# Side chains for a minibinder against a TfoX domain protein

How do you cover a patch of methionines and aromatic rings when it is interspersed with lysines, arginines and exposed loop backbone? Nonpolar groups favor burial, while polar groups pay for leaving water unless they find a partner. That is the problem posed by our target, a TfoX N-terminal domain-containing protein from Glycomyces.

Here is the target: MAYDKALADRVREIMDNRPYVTEKNMFGGPCFFAHGNMAAAVLGGGGAMIRVGHDDFADLLLEPGAEPMVMGGNDSKTWIRIDESVCASDEQLRPWIERGLAYAESLPRKSLGGRHLKLRSLPPGRAAAAGA

And here is our starting design, a helical minibinder of 89 residues: MTDYEKLEALAKKYPEKDVEEYNKKARKYVKAYEKEILSIKDKEELVDYLLDMANVFIDMQGISEDDEESKEKVYASFFQIFLPYLDKL

A model of the two together, with the target as the first chain:
Amino acid sequence: MAYDKALADRVREIMDNRPYVTEKNMFGGPCFFAHGNMAAAVLGGGGAMIRVGHDDFADLLLEPGAEPMVMGGNDSKTWIRIDESVCASDEQLRPWIERGLAYAESLPRKSLGGRHLKLRSLPPGRAAAAGA
Amino acid sequence: MTDYEKLEALAKKYPEKDVEEYNKKARKYVKAYEKEILSIKDKEELVDYLLDMANVFIDMQGISEDDEESKEKVYASFFQIFLPYLDKL
Repeated sequence: MAYDKALADRVREIMDNRPYVTEKNMFGGPCFFAHGNMAAAVLGGGGAMIRVGHDDFADLLLEPGAEPMVMGGNDSKTWIRIDESVCASDEQLRPWIERGLAYAESLPRKSLGGRHLKLRSLPPGRAAAAGA
Repeated sequence: MTDYEKLEALAKKYPEKDVEEYNKKARKYVKAYEKEILSIKDKEELVDYLLDMANVFIDMQGISEDDEESKEKVYASFFQIFLPYLDKL
């Protein structure tokens, strides 16, 4: 599946000055990680998916062009798909991307490029300890 | 230990019958991206893909960060499902 390259470039621009943002191609397009936690992805079938907190999920679904992400026939409780119309507007896209980044940055850090099972399965020294 | 070896150990710790609650949904999810999975020809790259898919699945299921057992079961489930693809490499 092909992804919208111009959309991906706009997402990169929104993320430009964030430390520890990395990319990996999955789901037909680029996925963006903050501190090793996936924050957002540009999808091969169009649109993007955004990682959000459980407490925010229901309210965020009320936003225009937002729906639960569906993968393999399974509705998500934490990932929101934003449609192409939302993605086409920088004014609408930017808040969504920043929300996904903020949520991913709030999670325990994972080492860059070190997606070892051990690091993903254990808190990497929680935010207070990792501040060193 | 490599990520492959760690996953293999988890699949031994949690045989298929112990992870049945995840298998149906995980198989559908993996099947939806099968063409992309088949295009990956490096075993280490495929293991990384597996781990990232599993992490997204963990989030989708609402599994708590503190629920290590459920996370390990999901990893075991995904390793078992990926074995046919891994064995071709």

Its second and third helices supply most of the interface. We compare each variant with the working design, meaning the best one so far. Every structure and binding effect here is computed rather than measured.

Variant 1. We begin in helix 3 with V56I, where the valine rests against the target's F27, M38 and W79. With this edit, the binder is predicted to grip the target about the same. Isoleucine keeps the target's F27 and M38 but loses W79, so its extra carbon apparently buys no useful burial. We keep valine.

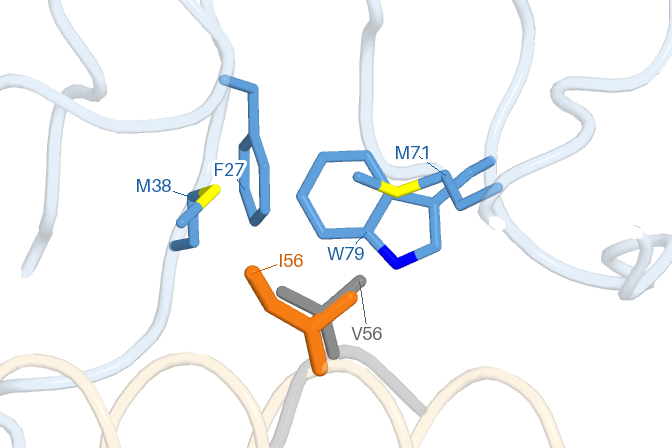
V56I beside target F27, M38, M71 and W79, with the old side chain gray, the new one orange and target residues blue. Throughout, dashed lines are the polar contacts of just the one model drawn; a bond that most other predictions lack is treated as absent in the text.

Variant 2. Next door, N55Y replaces an asparagine that only grazes the target's K110. One would expect this variant to bind just as tightly as the working design. The binder shifts, and tyrosine meets the target's M38, R51, L122 and P123, hydrogen bonding to R51. These added contacts do not explain the unchanged outcome, and asparagine stays.

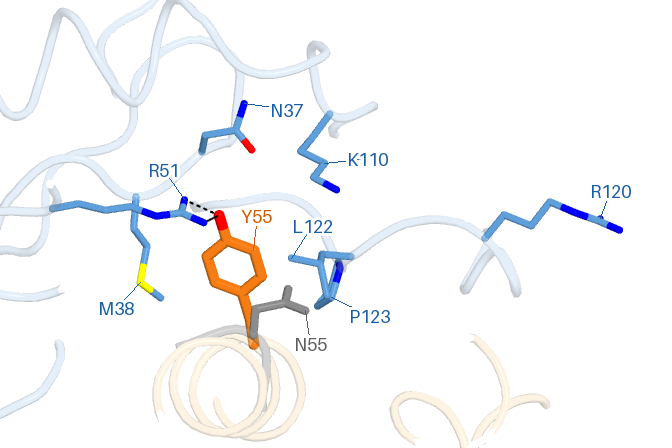
N55Y among target M38, R51, K110, L122 and P123.

Variant 3. Y49F removes the hydroxyl from a helix 3 tyrosine lying against the target's M26. This edit yields a looser binder in the prediction. The variant cannot be placed reliably on the target, so we have no contacts to interpret. The hydroxyl seems to matter, and we retain it.

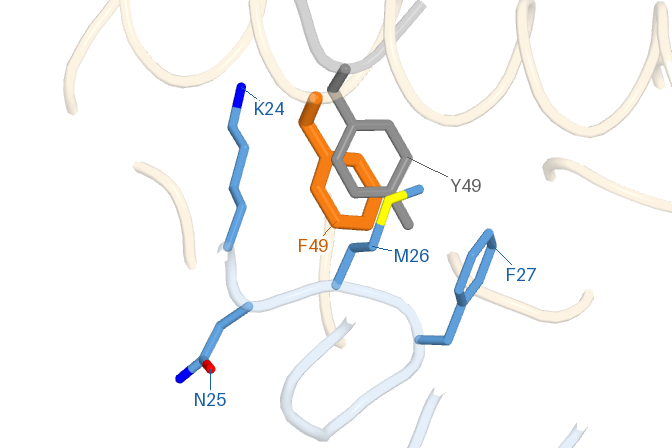
Y49F near target K24, N25, M26 and F27.

Variant 4. In helix 2, A32M lengthens an alanine that just brushes the target's G72. With A32M, the modelled grip is about the same. The binder repositions, yet methionine still only brushes that glycine, suggesting that it finds little to bury itself against. We leave the alanine.

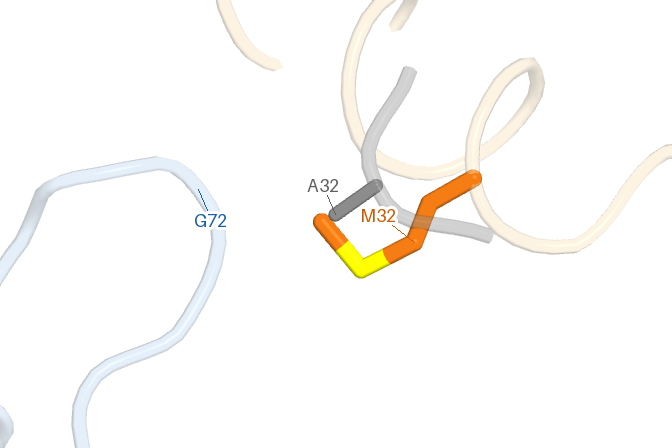
A32M beside target G72.

Variant 5. A turn earlier, Y29L replaces a tyrosine touching the target's F27 and M71. One would expect this variant to bind more tightly than the working design. Leucine keeps the contact with target M71, and the binder shifts, bringing its D59 against the target's W79. A smaller nonpolar side chain may let the helices settle better. We carry Y29L forward.

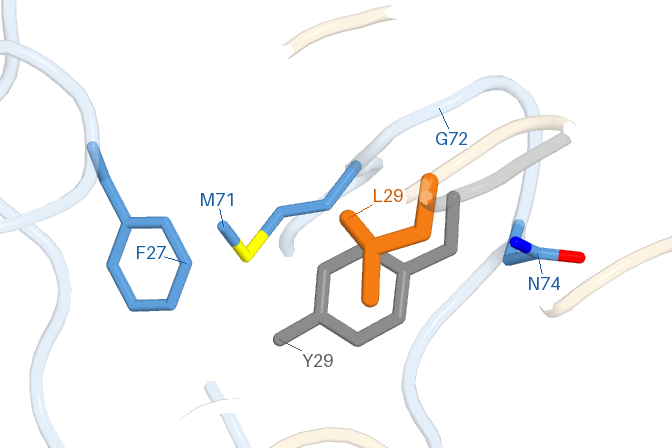
Y29L with target F27, M71, G72 and N74.

Variant 6. E36L changes a helix 2 glutamate that lies against the target's M26 and hydrogen bonds to the backbone of F27 and G28. The edit yields a binder predicted to be looser. Leucine touches target F27 but cannot form those bonds, and in the shifted complex the binder's M60 loses its backbone bond to target K77. Nonpolar contact seems a poor substitute here, so glutamate stays.

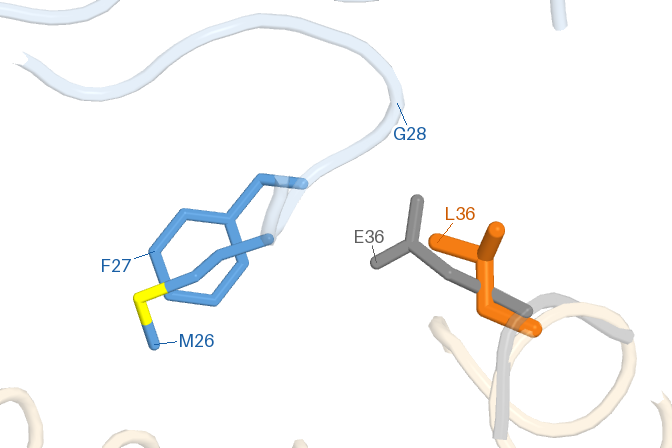
E36L facing target M26, F27 and G28.

Variant 7. In the loop after helix 3, G62Y puts a ring where glycine scarcely reaches the target's K77. With G62Y, the computed grip is about the same. Tyrosine lies against the target's H54 and K77, and the binder's D3 gains a salt bridge to target R115. Perhaps losing glycine's backbone freedom offsets these gains. We keep glycine.

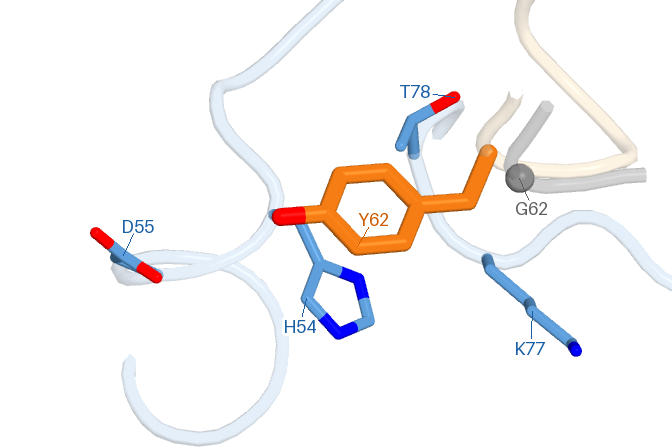
G62Y near target H54, D55, K77 and T78.

Variant 8. K13M alters a helix 1 lysine with no lasting contact to the target. One would expect this variant to bind just as tightly as the working design. Methionine reaches the target's L122, while the binder's D59 parts from target W79. The new contact may be too peripheral to count, and we set the edit aside.

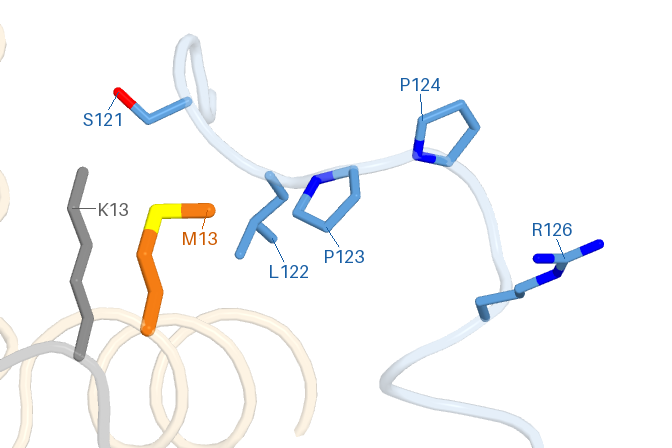
K13M alongside target S121, L122, P123, P124 and R126.

Variant 9. Back in helix 2, E36D keeps the charge but shortens the side chain that touches target M26 and bonds to the backbone of F27 and G28. This edit is predicted to yield a looser binder. Aspartate retains only the bond to target F27. Taken with the leucine result, this suggests that the position needs both hydrogen bond acceptors and enough reach to place them. Glutamate remains.

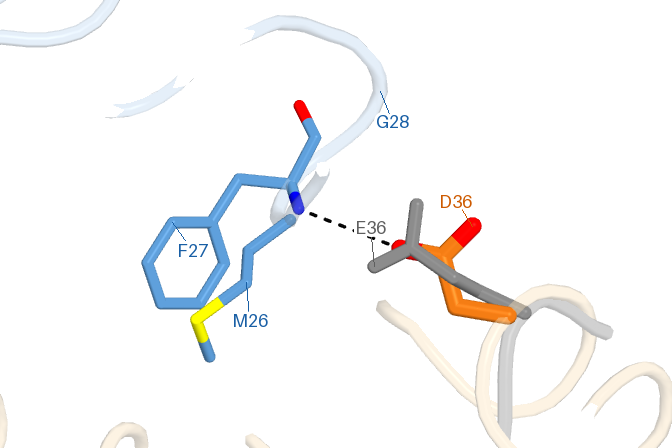
E36D facing target M26, F27 and G28.

Variant 10. M60Y replaces a helix 3 methionine that nestles among the target's M71, N74 and S76 and shares a backbone hydrogen bond with K77. With M60Y, the binder is predicted to grip worse. Tyrosine touches target M69, M71, S76 and W79, but the backbone bond disappears, and the binder's K25 loses its hold on target N74. The rigid ring probably disturbs the fit along this loop, so we keep methionine.

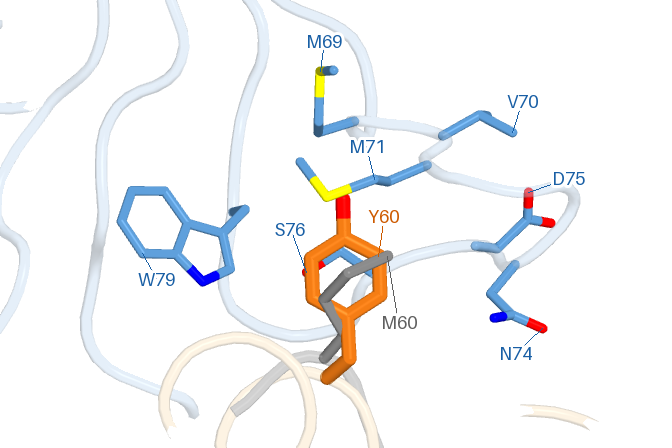
M60Y among target M69, M71, N74, S76 and W79.

Variant 11. D52N neutralizes a helix 3 aspartate that forms a salt bridge with the target's K24, hydrogen bonds to H116 and touches M26 and F33. One would expect binding just as tight as the working design's. Asparagine keeps only the contacts with target M26 and F33, but the binder's D48 takes over the salt bridge, which may compensate. The working design is unchanged.

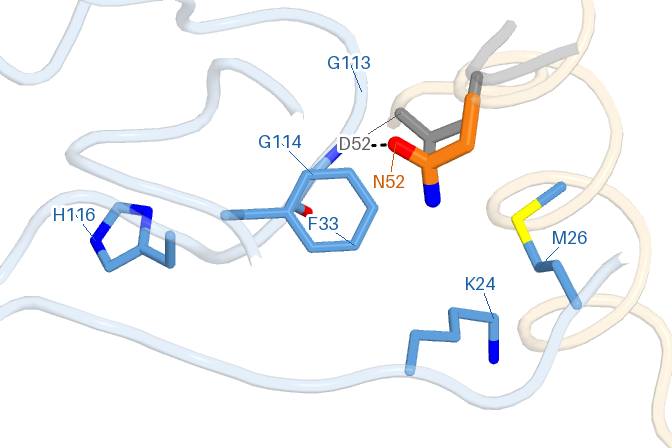
D52N with target K24, M26, F33 and H116.

Variant 12. L29S puts a small polar residue in place of the helix 2 leucine resting on the target's M71. It yields a looser binder in the calculation. The binder shifts, and serine hardly reaches target M71 and G72. Since leucine outperforms both tyrosine and serine, a medium-sized nonpolar group seems to fit best, and we retain it.

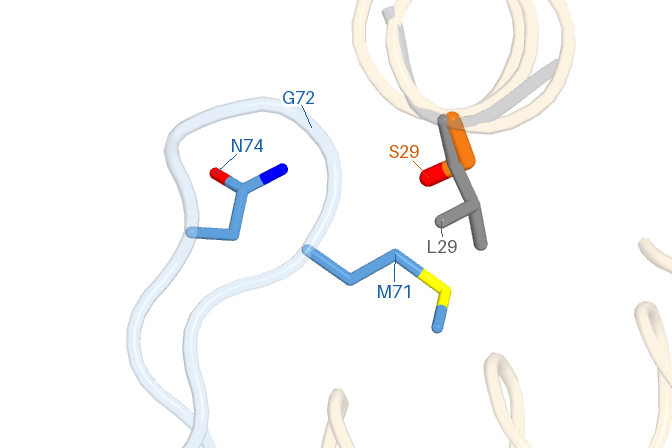
L29S near target M71, G72 and N74.

Variant 13. D59S changes a helix 3 aspartate that pairs with the target's R51, touches W79 and bonds through its own backbone to T78. With D59S, the binder is predicted to grip better. Serine gives up the salt bridge, keeps the backbone bond and hydrogen bonds to target W79. A small neutral hydroxyl may be cheaper to bury beside that ring than a carboxylate. D59S joins Y29L in the working design.

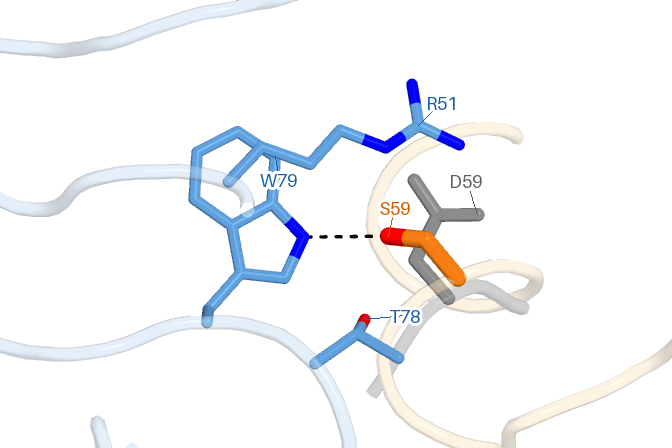
D59S beside target R51, T78 and W79.

Variant 14. Earlier in helix 3, D48N neutralizes an aspartate in glancing contact with the target's K24. One would expect this variant to bind as tightly as the working design. Asparagine now lies against target R115, as does the binder's L51, but contact with a flexible loop arginine may be worth little. We keep aspartate.

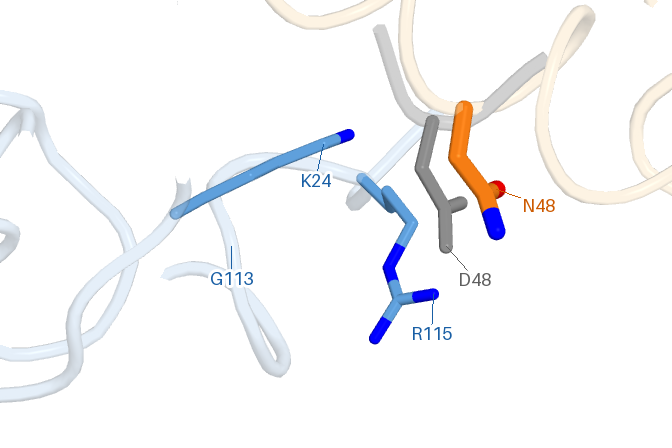
D48N with target K24, G113 and R115.

Variant 15. Near the start of helix 1, D3Q replaces an aspartate that skims the target's L112 and G113. The edit yields a binder computed to be equivalent to the working design. Glutamine touches target R115 and hydrogen bonds to its backbone, perhaps merely replacing a bond to water. We do not carry it forward.

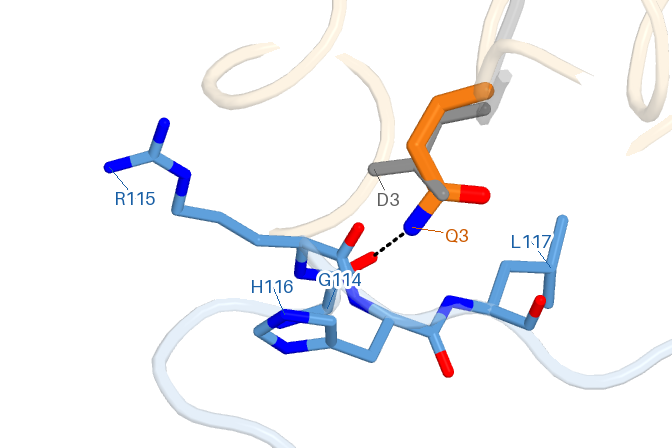
D3Q near target G114, R115, H116 and L117, with the old binder overlaid on the new pose.

Variant 16. In helix 4, Y75R replaces a tyrosine that currently leans on the target's L112. With Y75R, the predicted grip is about the same. Arginine finds no consistent partner on the target, which suggests that the ring's contact contributes little. Tyrosine stays.

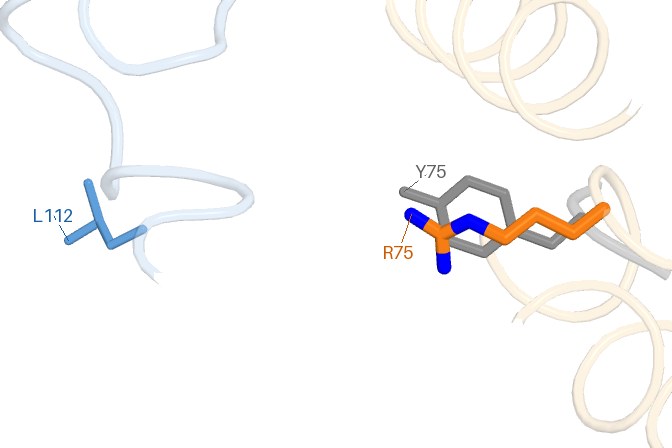
Y75R beside target L112.

Variant 17. We return to helix 3 for V56F, where valine still touches the target's F27, M38 and W79. One would expect this variant to bind more tightly than the working design. Phenylalanine keeps those neighbors and also reaches target M49 and M71, while the binder's E65 gains a salt bridge to target K110. The ring probably fills a pocket of sulfur-containing and aromatic groups that valine, and isoleucine in the earlier design, cannot span. We adopt V56F.

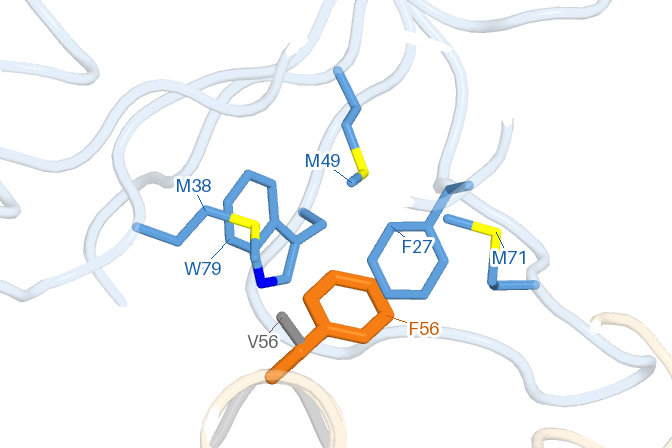
V56F among target F27, M38, M49, M71 and W79, with the old binder overlaid on the new pose.

Variant 18. M60Q puts an amide in place of the helix 3 methionine that touches the target's M71, N74 and S76 and bonds backbone to backbone with K77. It yields a binder predicted to match the working design. Glutamine preserves the bond to target K77 and the contact with S76, and hydrogen bonds to the backbone of M71 and N74. Given the tyrosine result, a slender, flexible shape seems more important here than nonpolar character. We stay with methionine.

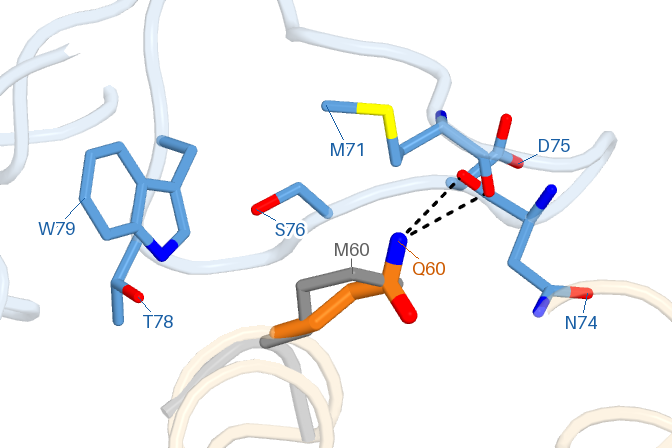
M60Q among target M71, N74, S76 and W79.

Variant 19. In helix 2, Y33N shrinks a tyrosine lying against the target's F27 and M71. With Y33N, the binder is modelled to grip about the same. Asparagine still touches target F27 but no longer M71. The binder's L29, F56 and M60 may cover that methionine well enough already. We keep tyrosine.

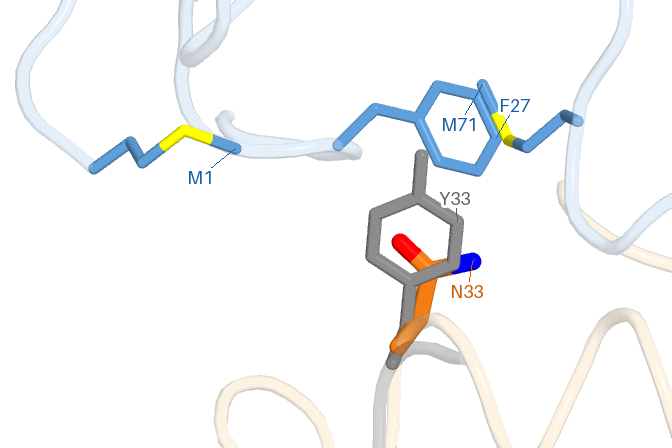
Y33N near target M1, F27 and M71.

The best design overall is therefore Y29L/V56F/D59S. It is predicted to bind far better than the start, and its interface is modelled with confidence.

Here is its sequence: MTDYEKLEALAKKYPEKDVEEYNKKARKLVKAYEKEILSIKDKEELVDYLLDMANFFISMQGISEDDEESKEKVYASFFQIFLPYLDKL

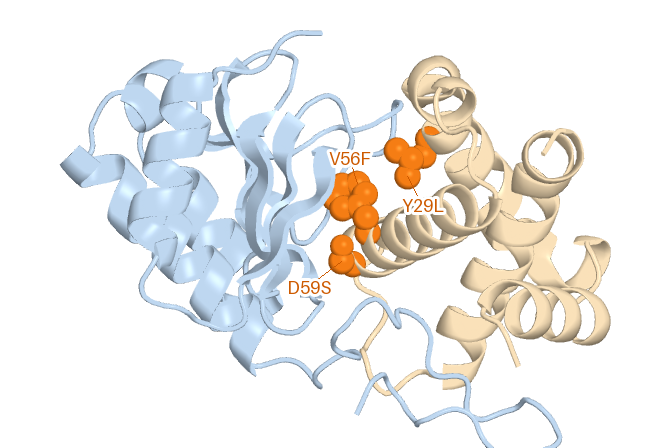
The whole final complex, with the target pale blue, the binder pale orange and the side chains of Y29L/V56F/D59S as orange spheres.

So what does this target want from a binder? At the center, the predictions favor an aromatic ring at binder position 56, surrounded by the target's F27, M38, M49, M71 and W79. Around it, they favor a medium-sized nonpolar residue at 29 against target M71, a small hydroxyl at 59 beside target W79, and a flexible methionine or glutamine at 60 that preserves the backbone bond to target K77. They also favor glutamate at 36, long enough to reach the backbone of target F27 and G28, and tyrosine at 49, although the role of its hydroxyl remains unexplained.

The predictions argue against shortening the binder's E36 or making it nonpolar, against tyrosine or serine at 29, against tyrosine at 60, and against phenylalanine at 49. They are indifferent to neutralizing either D48 or D52 of the binder alone, and to the extra contacts tried around the rim. For all the positive charge at this site, what they reward is a close fit to its methionines and aromatic rings, with the hydrogen bonds to its loop backbone kept intact.